# Mutating a minibinder against a bacterial HEPN domain-containing protein

The target is a bacterial HEPN domain-containing protein.

Target sequence: MSNSNQEFLSMALAYIEIGKVSAKSDSELKNASEYENAIAYQLYHSVELFYKYMLLKKGQTKRVHDIAALETEYKKLFPGPQFNLEHPFDFSSYQASDLNPREAEMAEAHMKKFKPNFMDQHLRYPSNHNTGGYSYKFESCYFDSIKDQMLRISAIDC

Starting binder: GLGNFSPGQKLIERFIRNQAEQAERRLRAVLAHVAEGSKEVERDLLELIVFFKFLEMKSKDPATRQYLRDLIAAARRGVAEVDANR

Structures and binding effects here are model predictions, so experiments might show otherwise.

## Design 1: F15K and K53H

What do F15K and K53H do to the starting binder?

Result: Predicted affinity decreases, so the start remains the running best. In binder helix 1, Lys15 keeps the phenylalanine's contacts with target Tyr136 and Phe138 but loses Pro88 and Tyr142. In helix 2, His53 gives up a salt bridge to target Asp98. Either loss could matter.

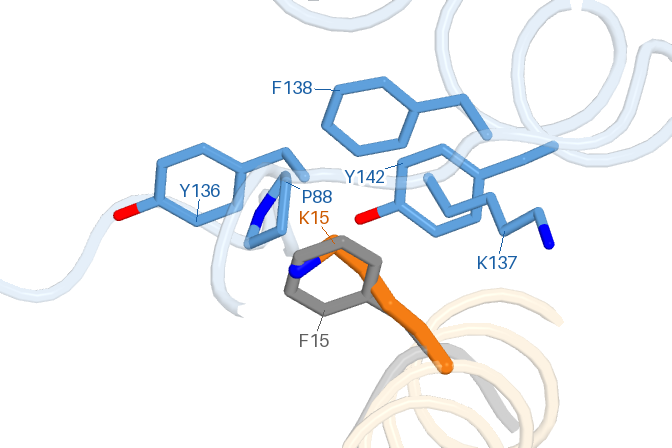
F15K beside target Pro88, Tyr136, Phe138 and Tyr142, with the old side chain gray, the new one orange and target residues blue. Each close-up shows one of several predicted models, with close polar atoms joined by dashes; the discussion ignores those that don't recur across predictions.

## Design 2: F54M and D83W

How does the binder fare with F54M and D83W?

Result: Predicted binding is about the same, and neither is kept. In helix 2, Met54 touches target His110 and Met111 as well as the original Tyr94. In helix 3, Trp83 rests against target Arg102, replacing a salt bridge. Gain and loss may cancel.

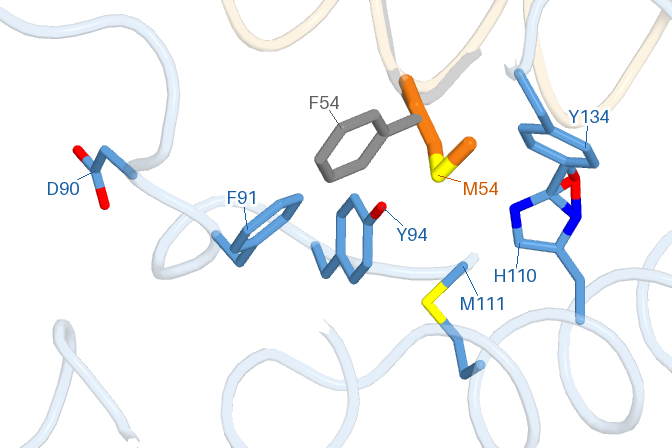
F54M among target Tyr94, His110 and Met111.

## Design 3: Q19I and K58E

What follows from Q19I in helix 1 and K58E in helix 2?

Result: The pair is computed to be strongly unfavorable and is dropped. Binder Gln19 and Lys58 originally hydrogen-bond to the target backbone at Ser135 and Pro88, respectively. Neither replacement side chain can donate such a bond, but the mutant cannot be placed reliably, leaving the cause uncertain.

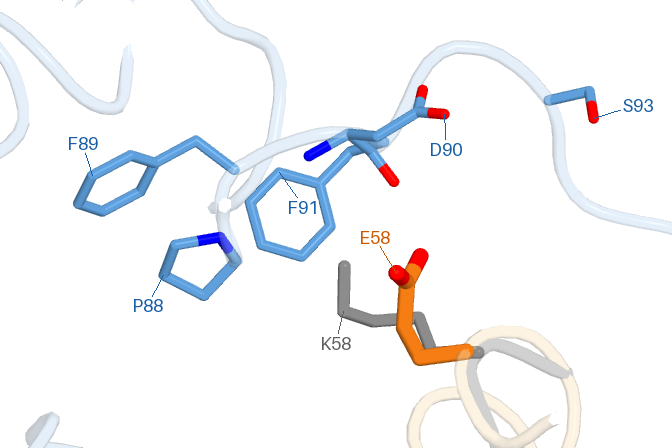
K58E with target Pro88 and Asp90.

## Design 4: N18R

Does N18R in helix 1 make a difference?

Result: Predicted affinity hardly moves, and the running best stays. Binder Asn18 only grazes target Tyr142, whereas arginine forms a salt bridge with target Glu139. The cost of stripping water from the charges may offset their attraction.

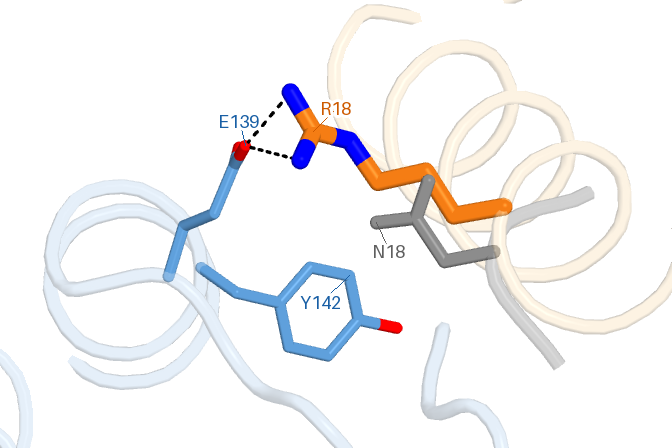
N18R near target Glu139 and Tyr142.

## Design 5: S6T, A23G and V34P

What happens with S6T and V34P in loops, plus A23G in helix 1?

Result: The modelled interaction gets stronger, and all three enter the running best. Binder Thr6 preserves serine's hydrogen bond to target Glu86, while binder Gln9 loses its backbone bond to that residue. Positions 23 and 34 have no lasting target contact before or after. The contacts do not explain the gain.

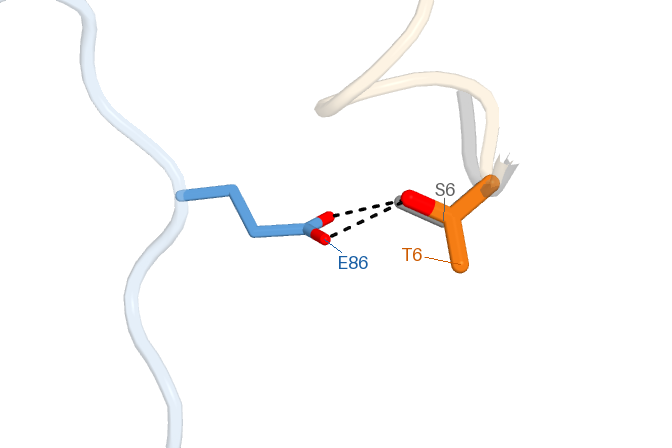
S6T next to target Glu86.

## Design 6: F5M and L68A

How do F5M in a loop and L68A in helix 3 affect the running best?

Result: Predicted affinity increases, and both are carried forward. Neither position contacts the target steadily, with either side chain. Binder Lys53 trades its salt bridge with target Asp98 for a hydrogen bond to the Ser97 backbone, but the gain has no clear source.

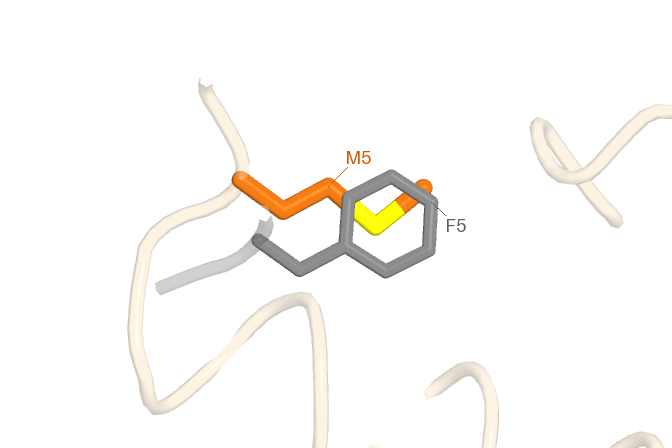
F5M, with no target residue close enough to draw.

## Design 7: E47D and K58V

What comes of E47D and K58V, both in helix 2?

Result: Predicted binding is weaker, so both are discarded. Glu47 touches target Met106, and Asp47 adds hydrogen bonds to target His110 and the Gly132 backbone. However, binder Phe54 loses target His110 and Met111, and Val58 lacks lysine's light contact with target Asp90 and Tyr94. New polar bonds may not repay lost packing.

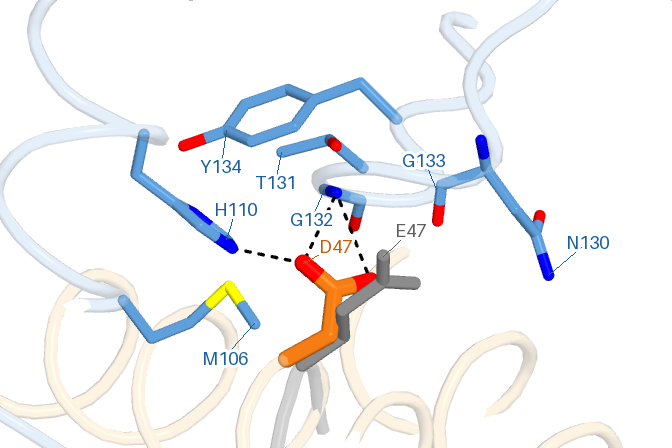
E47D beside target Met106, His110 and Gly132.

## Design 8: G8K

What does G8K do in helix 1?

Result: It is predicted to weaken binding greatly and is rejected. Gly8 just brushes target Glu86, Ser145 and Gln149. Lysine lies against Gln149 but approaches target Arg152, probably causing repulsion. Binder Thr6 and Ile12 also lose contacts with target Glu86.

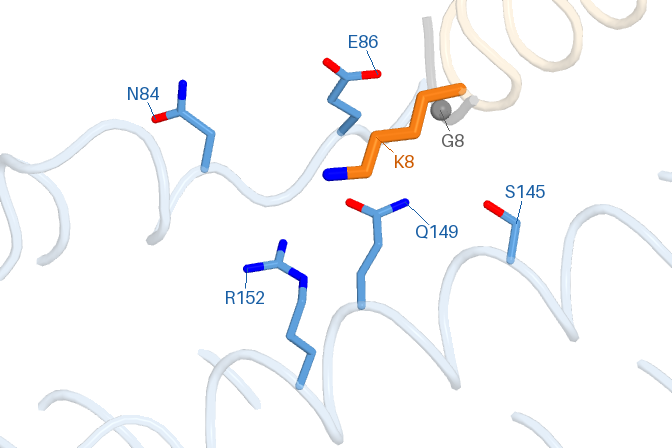
G8K near target Glu86, Gln149 and Arg152.

## Design 9: F15D and F51L

Where do F15D and F51L take the design?

Result: The modelled interaction gets weaker, and the running best stands. Asp15 hydrogen-bonds to the target's Lys137 backbone and retains Phe138, but loses Pro88, Tyr136 and Tyr142. A small acid likely suits these rings poorly. In helix 2, Leu51 keeps target Gly133 and adds Tyr134, though its own effect is unknown.

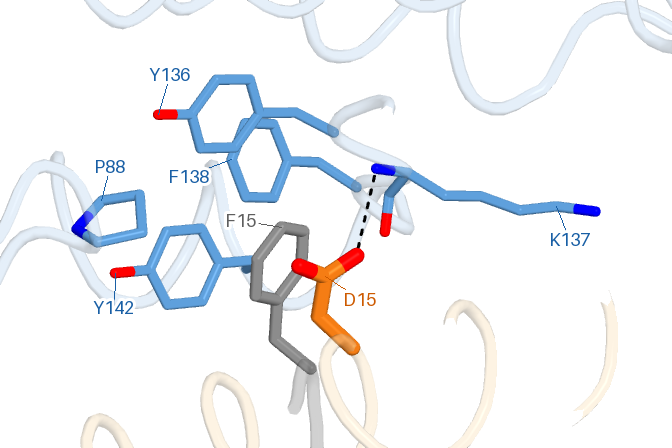
F15D with target Pro88, Lys137, Phe138 and Tyr142.

## Design 10: G8P

What does G8P do in helix 1?

Result: It is predicted to strengthen binding and joins the running best. Proline turns glycine's glancing contacts with target Glu86 and Gln149 into firm ones. Binder Ile12 gains target Pro88, although Thr6 loses its hydrogen bond. The compact, uncharged ring may fill space and steady the start of the helix without repelling target Arg152.

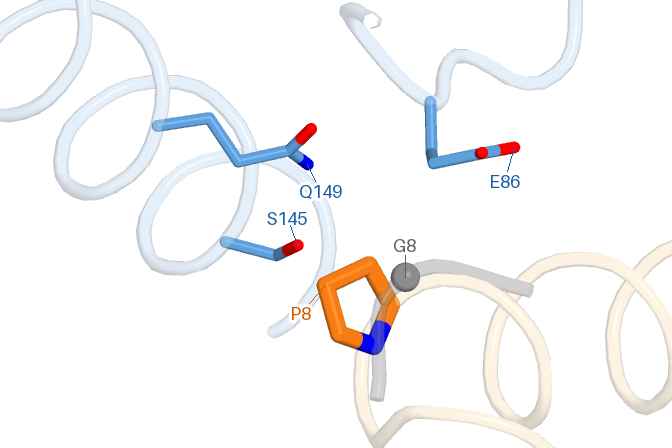
G8P beside target Glu86, Ser145 and Gln149.

## Design 11: L11W and K58G

How does the binder respond to L11W and K58G?

Result: Predicted affinity decreases sharply, and neither stays. In helix 1, Leu11 sits against target Cys141 and Tyr142, whereas tryptophan exchanges Cys141 for Pro88 and Phe138. Gly58 loses lysine's contact with target Asp90. Added bulk or a glycine-loosened helix could be responsible.

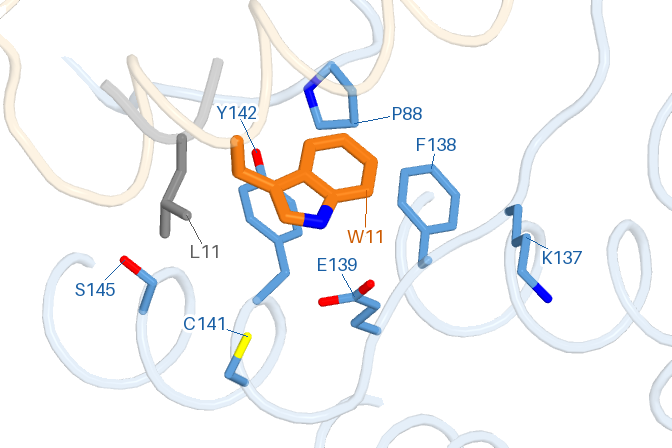
L11W among target Pro88, Phe138, Cys141 and Tyr142.

## Design 12: L46P, F51H and F54L

What if helix 2 takes L46P, F51H and F54L together?

Result: Predicted binding is far weaker, so all are dropped. Pro46 retains target Arg102 but loses Glu103 and Met106, and a mid-helix proline may distort the backbone. His51 leaves target Gly132, Gly133 and Tyr134 to hydrogen-bond with His110, while Leu54 swaps target His110 for Phe91. Their effects cannot be separated.

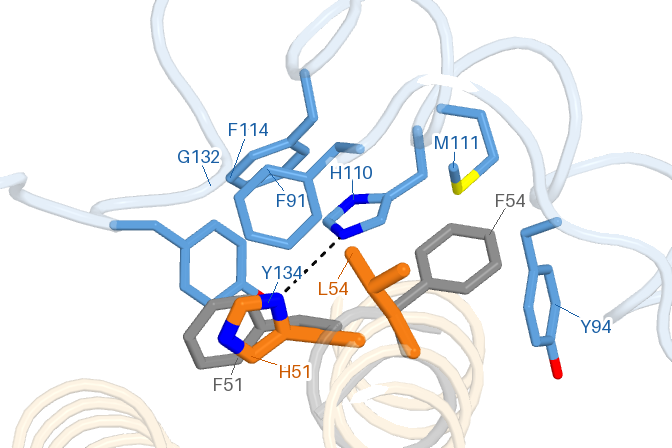
F54L and F51H with target Phe91, Tyr94, His110 and Tyr134.

## Design 13: L11R, I49V and D83L

What is the effect of L11R, I49V and D83L?

Result: The set is computed to be highly unfavorable and is not kept. Arg11 adds target Ser145 but brings charge to Cys141 and Tyr142. Val49 in helix 2 still meets target Glu103, while Leu83 forfeits the salt bridge to target Arg102. Binder Leu46 also loses both of those residues, so the damage may be shared.

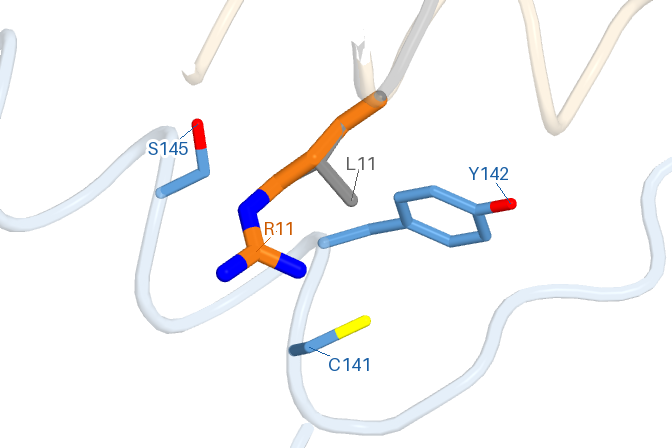
L11R against target Cys141, Tyr142 and Ser145.

## Design 14: E47L and F51N

Do E47L and F51N shift the balance?

Result: The modelled interaction is essentially unchanged, as is the running best. Leu47 extends beyond target Met106 to His110 and the loop from Asn130 to Gly132. Asn51 keeps target Tyr134 and trades glycine contacts for hydrogen bonds to His110 and the Thr131 backbone. This region seems to accept different chemistries.

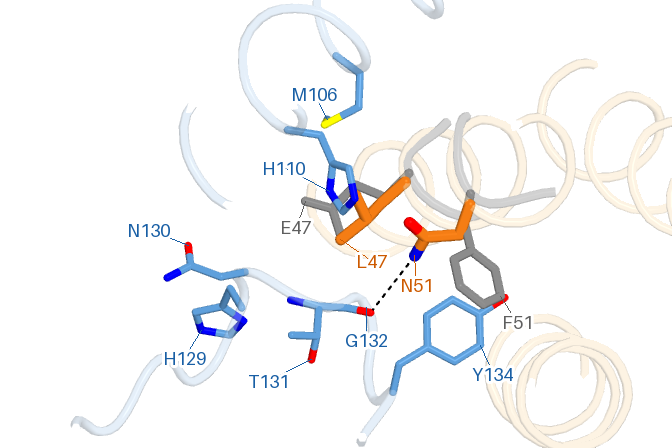
E47L and F51N near target Met106, His110, Thr131 and Tyr134.

## Design 15: R14E, F15E and R26L

What happens when helix 1 carries R14E, F15E and R26L?

Result: Predicted affinity decreases steeply, and the set is discarded. Glu14 loses arginine's salt bridge to target Glu139 and may be repelled by it. Glu15 hydrogen-bonds to target Tyr142 but lacks phenylalanine's ring packing, and Leu26 loses target Gly133. The whole binder shifts position.

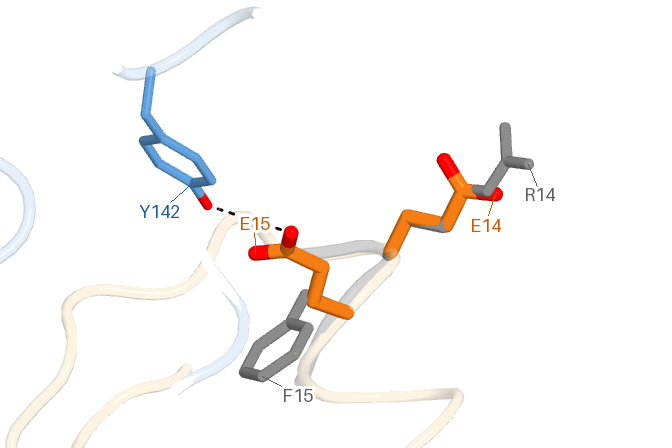
F15E and R14E near target Tyr142, with the old binder laid onto the new pose.

## Design 16: I12Q, K53R and K58V

How do I12Q, K53R and K58V compare with the running best?

Result: They are predicted to weaken binding and are left behind. In helix 1, Gln12 trades packing against target His87 and Pro88 for a hydrogen bond to Tyr142. Arg53 maintains the salt bridge to target Asp98, while Val58 loses target Asp90. The lost packing plausibly outweighs the new bonding.

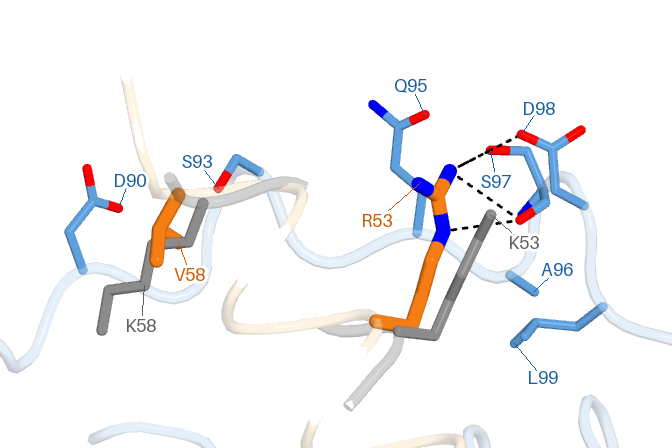
K53R and K58V with target Asp90, Ser97 and Asp98.

## Design 17: N18R and A32E

What do N18R and A32E do together in helix 1?

Result: Predicted binding is stronger, making this the running best. Arg18 again replaces a faint contact with target Tyr142 by a salt bridge to Glu139. Neither Ala32 nor Glu32 steadily touches the target. Since N18R alone is neutral in the starting binder, the gain may depend on A32E or on the mutations adopted since.

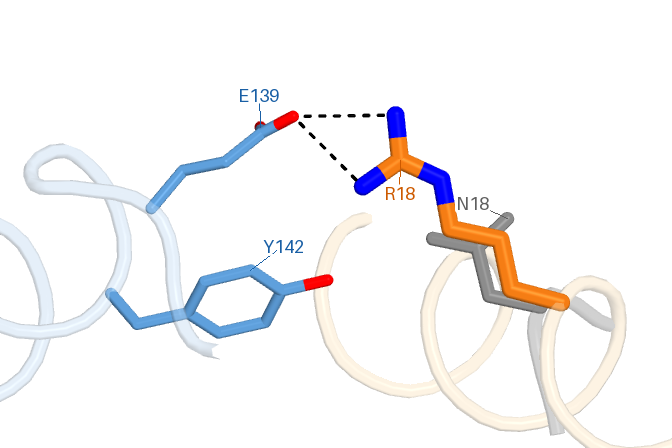
N18R beside target Glu139 and Tyr142.

## Design 18: F15I and R76V

How does the design fare with F15I and R76V?

Result: The modelled interaction gets much weaker, and both are rejected. Ile15 retains target Pro88, Phe138 and Tyr142 but loses Tyr136. In helix 3, Val76 gives up arginine's salt bridge to target Glu103 and hydrogen bond to the Asp98 backbone. Either smaller side chain could account for the drop.

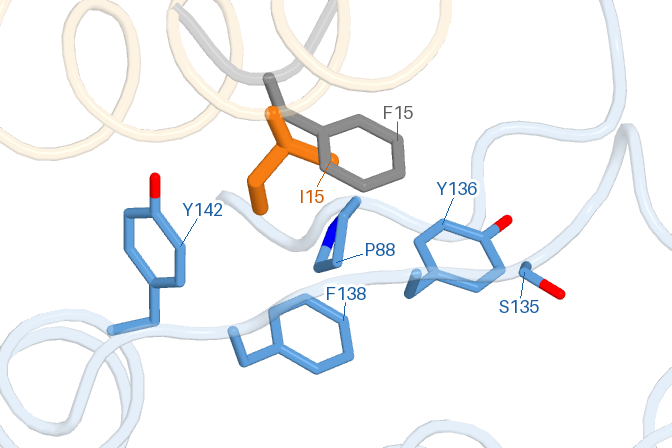
F15I among target Pro88, Tyr136, Phe138 and Tyr142.

## What the target wants

Design 17 is the overall best, carrying F5M, S6T, G8P, N18R, A23G, A32E, V34P and L68A. Its predicted binding is far stronger than the starting binder's, and its interface is modelled with confidence.

Final binder: GLGNMTPPQKLIERFIRRQAEQGERRLRAVLEHPAEGSKEVERDLLELIVFFKFLEMKSKDPATRQYARDLIAAARRGVAEVDANR

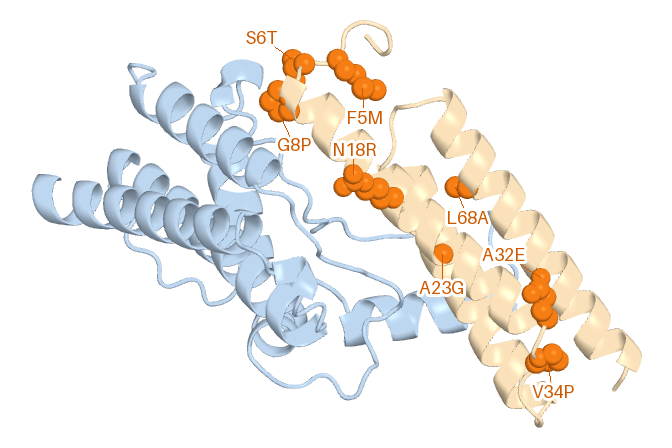
The final complex, with the target pale blue, the binder pale orange and side chains that differ from the start as orange spheres.

In binder helix 1, the predictions favor proline at position 8 and nonpolar Leu11, Ile12 and Phe15 against the target surface around Pro88, Phe138 and Tyr142. Arginines at 14 and 18 complement target Glu139.

In helices 2 and 3, the favored design sets hydrophobic Leu46, Val50 and Phe54 along the target helix spanning Arg102 to Met111. Binder Lys53, Lys58 and Arg76 meet target Asp98, Asp90 and Glu103, respectively, while binder Glu42 and Asp83 pair with target Arg102. Binder positions 47, 51, 54 and 83 tolerate certain paired changes.

The predictions disfavor lysine at binder position 8. Less certainly, because these mutations come in combinations, they argue against replacing Phe15, Lys58 or Arg76, putting bulk or charge at 11, making 12 polar or 14 acidic, and placing proline within helix 2.